# Designing a minibinder against a RES domain-containing protein

Target, a RES domain-containing protein or possibly one domain of it: MSPRTLPDARTAWRIGDPDGEFPIWDDGGARRTAGRWHEAGAGVIYASLSYSTAMLEKLVHYSGDLPRNQHFIEVGIPAGTSYEVLSEAHHPGWSDRGGDVARRFGAAWYDERRSAILIVPSVVARMERNVVFNTAHPDFAGVSVGLEAPVWWDERLFRR

Starting design, an 84-residue minibinder: MRIDSYREAARYLREYARRQPALGNELSPHSLRVLEEAARLFEASAAQGGDKDLAARAISLVDLESTDRELEDFVKAVDEHRNR

The binder meets the target with helix 3, helix 4 and the loop between them. Helix 3 faces the target's N-terminal Arg4, Pro7 and Asp8, along with its strand residues Tyr83, Val85 and Arg129. Helix 4 lies against the target's Ser87, Ala89 and His90, and also reaches Arg4.

All structures here are computed, and so are the changes in binding, which express how a model rates each variant's interface rather than anything measured. Each round makes one swap in the binder and compares it with the reference, the best design so far.

## The Arg4 contact and the connecting loop

Round 1 makes p.Asp79Gln, and the variant ranks lower than the starting design. Asp79, on binder helix 4, rests against target Arg4. With glutamine there, the model cannot place the binder reliably, so there are no new contacts to compare. An acid beside an arginine is a favorable pairing, and removing the charge may account for the loss. Asp79 stays.

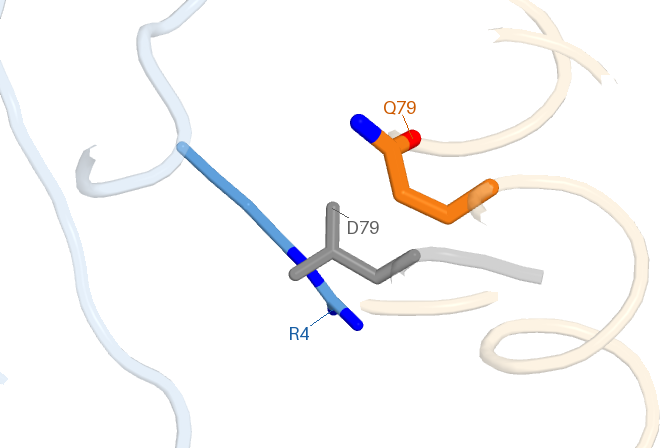
The p.Asp79Gln swap beside target Arg4, with the old side chain in gray, the new one in orange and target residues in blue. Here and below, any dashes link polar atoms that lie close in one sampled model; some don't hold up in repeat predictions, and the text doesn't count them.

Round 2 brings p.Thr67Arg, and predicted affinity rises. The short threonine in the binder's loop only grazes target Glu88 and Arg129. Arginine forms a salt bridge with Glu88, hydrogen bonds to the target backbone at Arg126 and Met127, and lies against Arg129. Its length and its hydrogen-bond donors seem to outweigh the cost of bringing two positive charges together.

Elsewhere, binder Ser60 and Leu64 settle against target Tyr83 and Leu6 respectively, binder Asp79 stops packing on Arg4, and binder Glu72 ends up near the like-charged target Glu88. This variant becomes the reference.

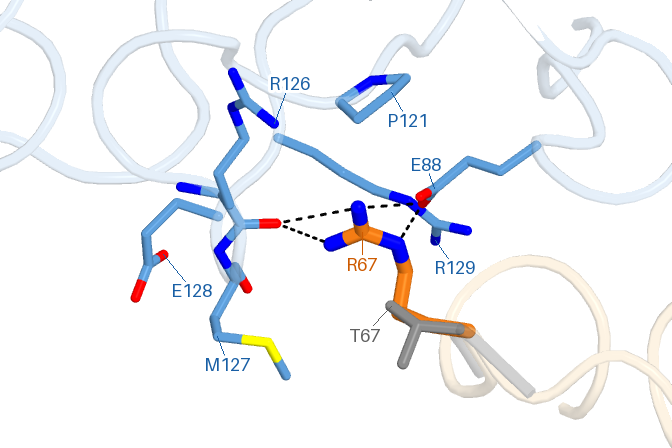
The p.Thr67Arg swap with target Glu88, Pro121 and Arg126 through Arg129.

In round 3, p.Asp79Arg gives a large predicted loss. In the current reference, binder Asp79 makes a salt bridge with target Arg4, while the variant has no dependable pose. Reversing the charge probably turns attraction into repulsion. Together with the glutamine result, this suggests that position 79 needs its acid, and the reference keeps it.

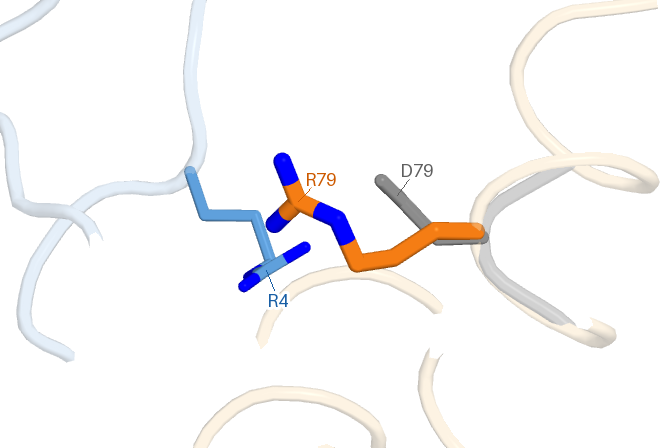
The p.Asp79Arg swap near target Arg4, with the variant laid onto the earlier design's pose.

With p.Arg67Gln in round 4, the design ranks lower. Glutamine still lies against target Glu88 and Arg129, and binder Asp79 regains its packing on Arg4. However, the salt bridge to Glu88 and the hydrogen bonds to the target backbone are gone. Filling the space with a neutral polar side chain is apparently no substitute for them, so Arg67 remains.

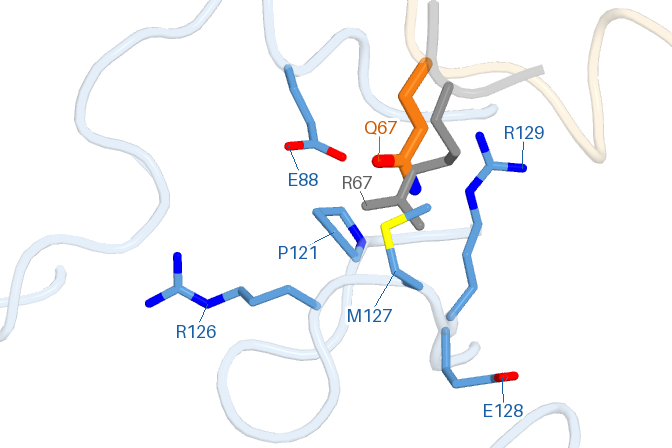
The p.Arg67Gln swap with target Glu88, Pro121 and Arg126 through Arg129.

## Around the target's Glu88

Round 5 tries p.Glu72Gln, for a predicted gain. On binder helix 4, Glu72 hydrogen bonds to target Ser87 and the backbone of Ala89, but it sits close to the negative charge of Glu88. Glutamine has nearly the same shape, carries no charge and can donate hydrogen bonds. It keeps the bond to the Ala89 backbone, packs against Ser87 and Ala89, and trades the Ser87 hydrogen bond for one to Glu88.

The likely benefit is that a repelling neighbor becomes a partner. Binder Arg67 also gains contact with target Met127, although binder Arg82 comes near the like-charged target Arg4. Gln72 joins Arg67 in the new reference.

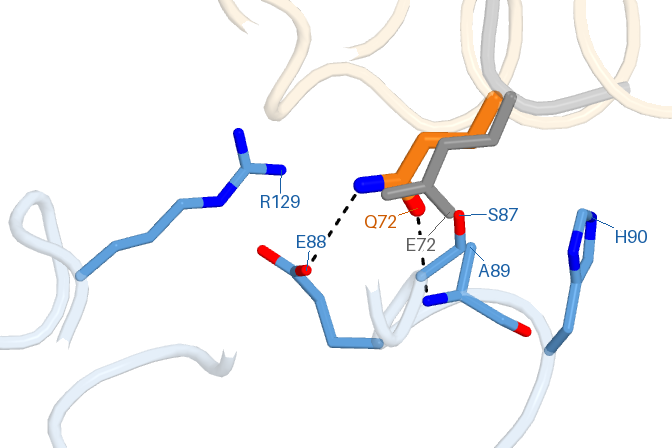
The p.Glu72Gln swap with target Ser87, Glu88, Ala89, His90 and Arg129.

Under p.Gln72Leu in round 6, predicted affinity falls sharply. Leucine cannot make glutamine's hydrogen bonds to target Glu88 and the Ala89 backbone, and the model finds no convincing arrangement for the complex. Since leucine is also uncharged, neutrality alone seems insufficient here: the position appears to need a polar group as well. Gln72 is retained.

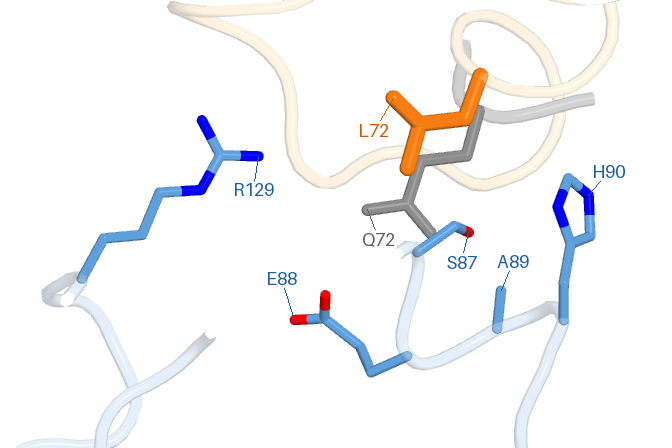
The p.Gln72Leu swap with target Ser87, Glu88, Ala89, His90 and Arg129.

Round 7 makes p.Arg67Glu, which ranks far lower. Binder Arg67 pairs with target Glu88 and bonds to the backbone of Arg126 and Met127, whereas the variant's placement is too uncertain to read. An acid might look attractive beside target Arg129, but it would also face Glu88 and could not donate hydrogen bonds to backbone carbonyls. Those demands seem to dominate, and the reference is unchanged.

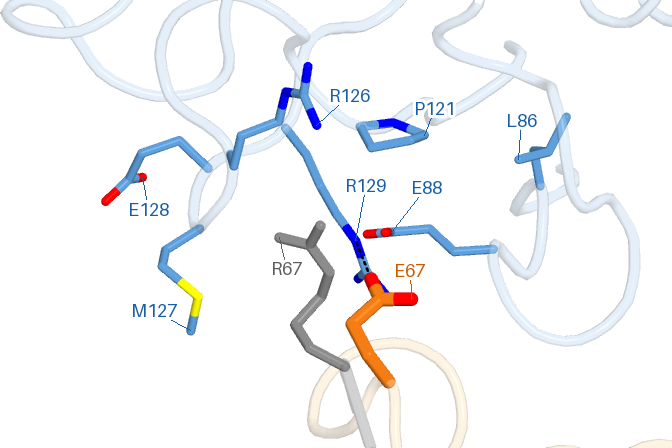
The p.Arg67Glu swap with target Leu86, Glu88, Pro121 and Arg126 through Arg129.

## The end of helix 3

In round 8, p.Glu65Trp leaves predicted affinity about level. Glutamate and tryptophan alike have only glancing contact with target Arg129. A large aromatic ring probably adds little when there is so little target surface within reach. Glu65 stays.

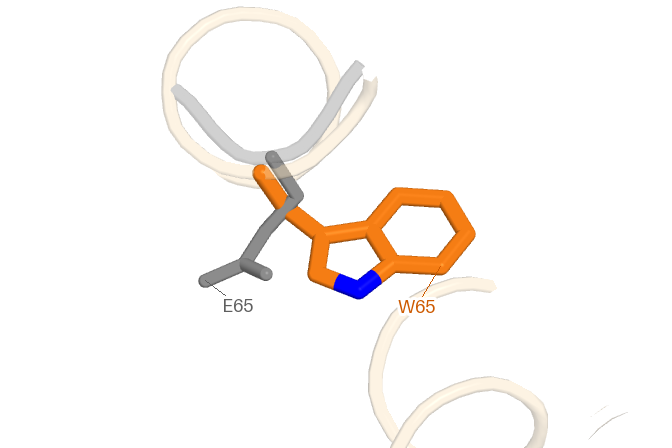
The p.Glu65Trp swap, with no target residue close enough to be drawn.

Round 9 introduces p.Ser66Tyr, and the design ranks higher. In the binder's loop, Ser66 hydrogen bonds through its backbone to target Arg129. Tyrosine loses that bond and hardly meets Arg129, while binder Arg67 loses its packing against target Met127. The contacts do not explain the predicted gain. Tyr66 is carried forward in the new reference.

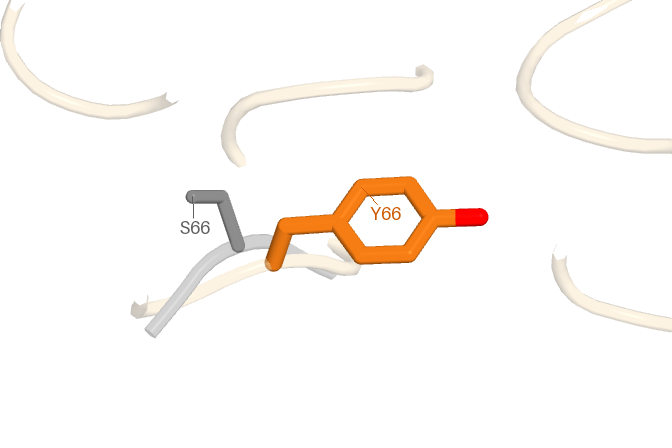
The p.Ser66Tyr swap, with no target residue near enough to be shown.

Round 10 makes p.Asp63Glu, and predicted affinity rises a great deal. Binder Asp63, on helix 3, already has a salt bridge with target Arg4, a hydrogen bond to Tyr83, contact with Val85 and a bond from its own backbone to Arg129. Glutamate preserves all of these and also packs against Tyr83.

Beyond the swap, binder Ala56 comes to rest on target Arg4, and binder Arg67 recovers its contact with Met127 and adds a hydrogen bond to the backbone of Glu128. The extra methylene may let the acid reach its partners while the rest of the binder seats more closely. The reference now includes Glu63.

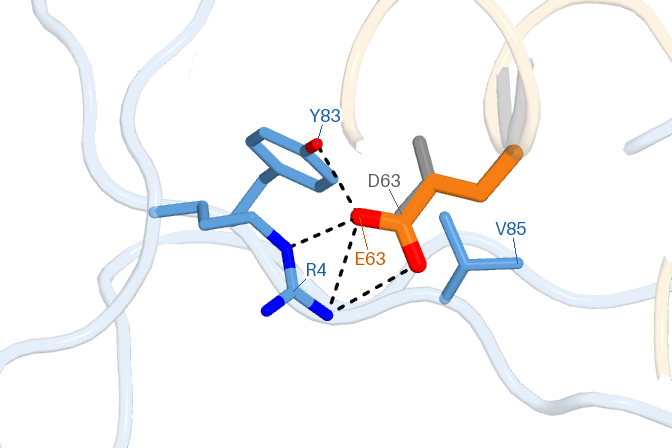
The p.Asp63Glu swap with target Arg4, Tyr83 and Val85.

For p.Leu64Ser in round 11, the predicted loss is large. Binder Leu64 nestles against target Leu6, Pro7 and Tyr83, a hydrophobic patch. Serine keeps only the backbone hydrogen bond to target Arg129, and binder Ser60 and Glu63 both lose their packing against Tyr83. A salt bridge between binder Arg57 and target Asp8 appears but does not compensate. The patch seems to need nonpolar bulk, which may also steady the neighboring contacts. Leu64 is kept.

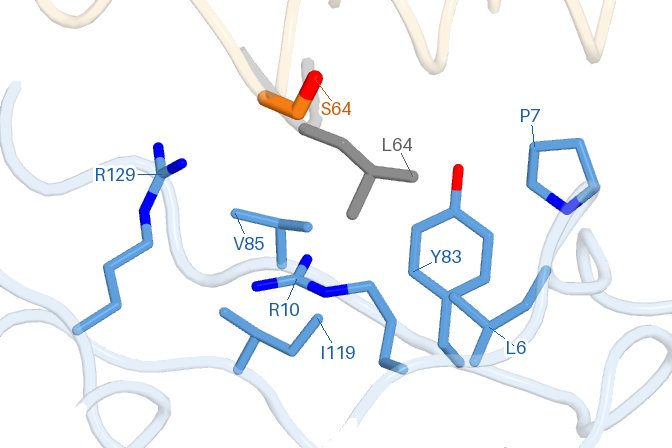
The p.Leu64Ser swap with target Leu6, Pro7, Arg10, Tyr83, Val85, Ile119 and Arg129.

Round 12 tests p.Glu65Ile, and predicted affinity falls. Like glutamate, isoleucine only brushes target Arg129, though binder Arg67 loses contact with target Met127. Loss of charge alone is an unconvincing reason, because tryptophan was tolerated here in an earlier reference. A beta-branched residue may sit poorly at the end of the helix, but the contacts leave the cause open. The reference keeps Glu65.

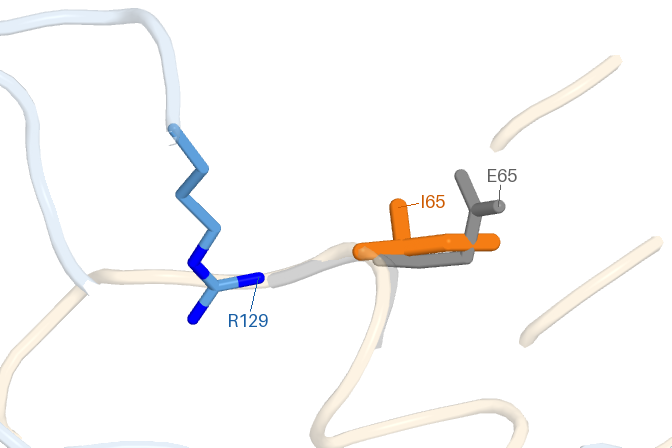
The p.Glu65Ile swap near target Arg129.

## The Tyr83 face and the adjoining loop

In round 13, p.Ser60Lys ranks far lower. Ser60, on binder helix 3, lies against target Tyr83 and hydrogen bonds to it. The lysine variant yields no trustworthy pose. A long, positive side chain may crowd this spot or be repelled by the nearby target Arg4 and Arg10, and this swap cannot separate size from charge. Ser60 stays.

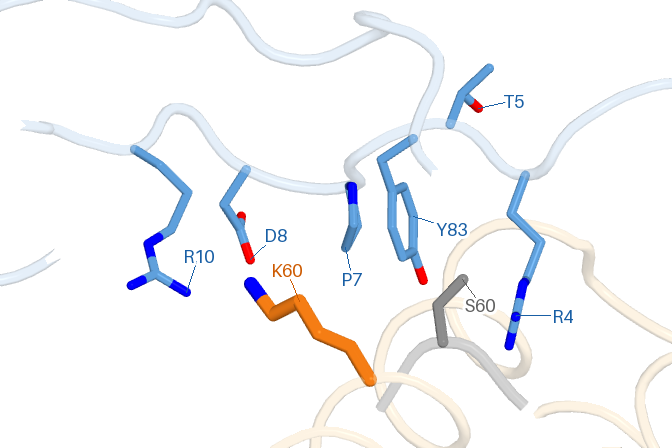
The p.Ser60Lys swap with target Arg4, Thr5, Pro7, Asp8, Arg10 and Tyr83.

With p.Glu63Thr in round 14, predicted affinity drops steeply. Threonine still touches target Tyr83, but loses the hydrogen bond to it, the salt bridge with Arg4, the contact with Val85 and the backbone bond to Arg129. Binder Ala56 leaves Arg4 and binder Arg67 loses its bond to the Glu128 backbone, while binder Asn83 gains a contact with target Met1. Read alongside aspartate, this suggests that both charge and reach matter at position 63. Glu63 remains.

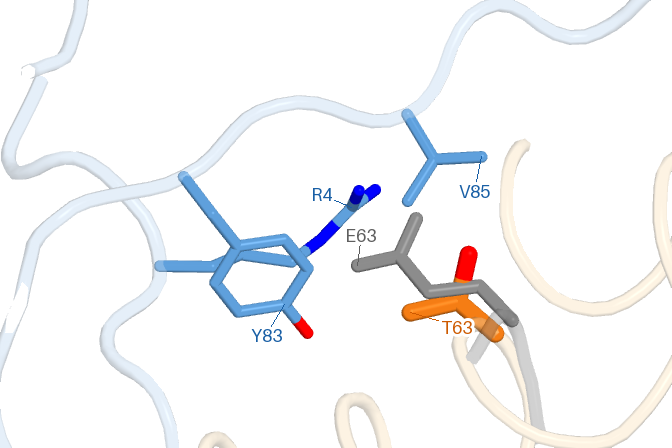
The p.Glu63Thr swap with target Arg4, Tyr83 and Val85.

Round 15 makes p.Arg67Pro, and the result is a predicted loss. Proline only skims target Glu88, Met127 and Arg129. Its ring can supply neither arginine's salt bridge to Glu88 nor its hydrogen bonds to the target backbone from Arg126 to Glu128. As with glutamine and glutamate, the loss of those interactions is the likely cause. Arg67 stays.

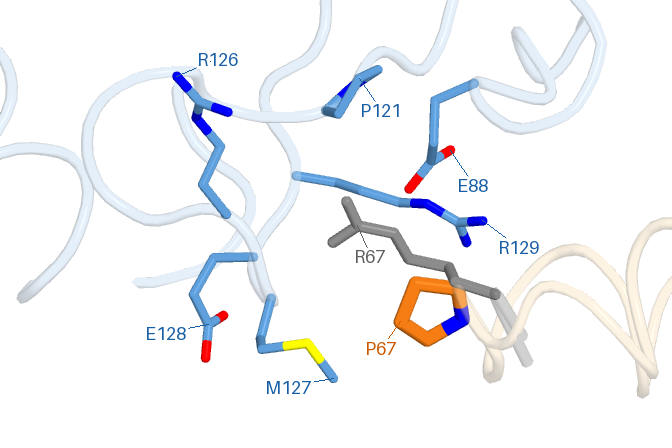
The p.Arg67Pro swap with target Glu88, Pro121 and Arg126 through Arg129.

## What this target wants

The best design is the reference from round 10, p.Asp63Glu+p.Ser66Tyr+p.Thr67Arg+p.Glu72Gln. It ranks far higher than the starting design, and its interface is predicted with confidence.

Final sequence: MRIDSYREAARYLREYARRQPALGNELSPHSLRVLEEAARLFEASAAQGGDKDLAARAISLVELEYRDRELQDFVKAVDEHRNR

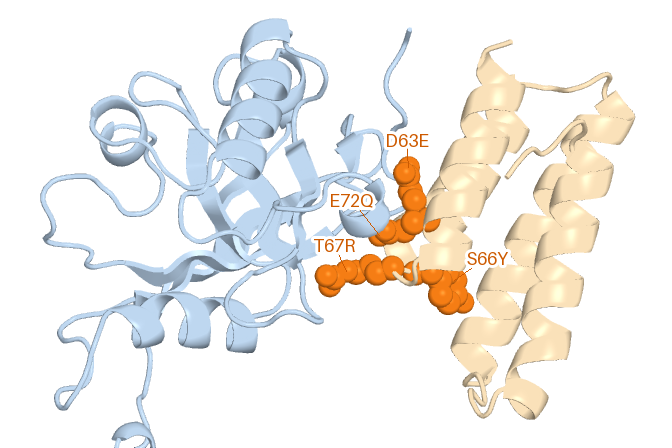
The whole final complex, with the target in pale blue, the binder in pale orange and the side chains that differ from the start as orange spheres.

On helix 3, the predictions favor a long acid at binder position 63, linking target Arg4 and Tyr83. They favor leucine at 64 to cover target Leu6, Pro7 and Tyr83, and a small polar serine at 60 against Tyr83. In the loop, they favor arginine at 67, which reaches both target Glu88 and the backbone of Arg126 to Glu128. On helix 4, they favor neutral, polar glutamine at 72 beside target Glu88, and an acid at 79 facing Arg4. Tyrosine at 66 is preferred to serine for reasons the contacts do not reveal.

The predictions argue against removing the acid at 63 or 79, shrinking Leu64 to serine, placing lysine at 60 or leucine at 72, and setting an acid beside target Glu88. Position 65 has little contact with the target, and neither hydrophobic residue tried there brings a predicted gain.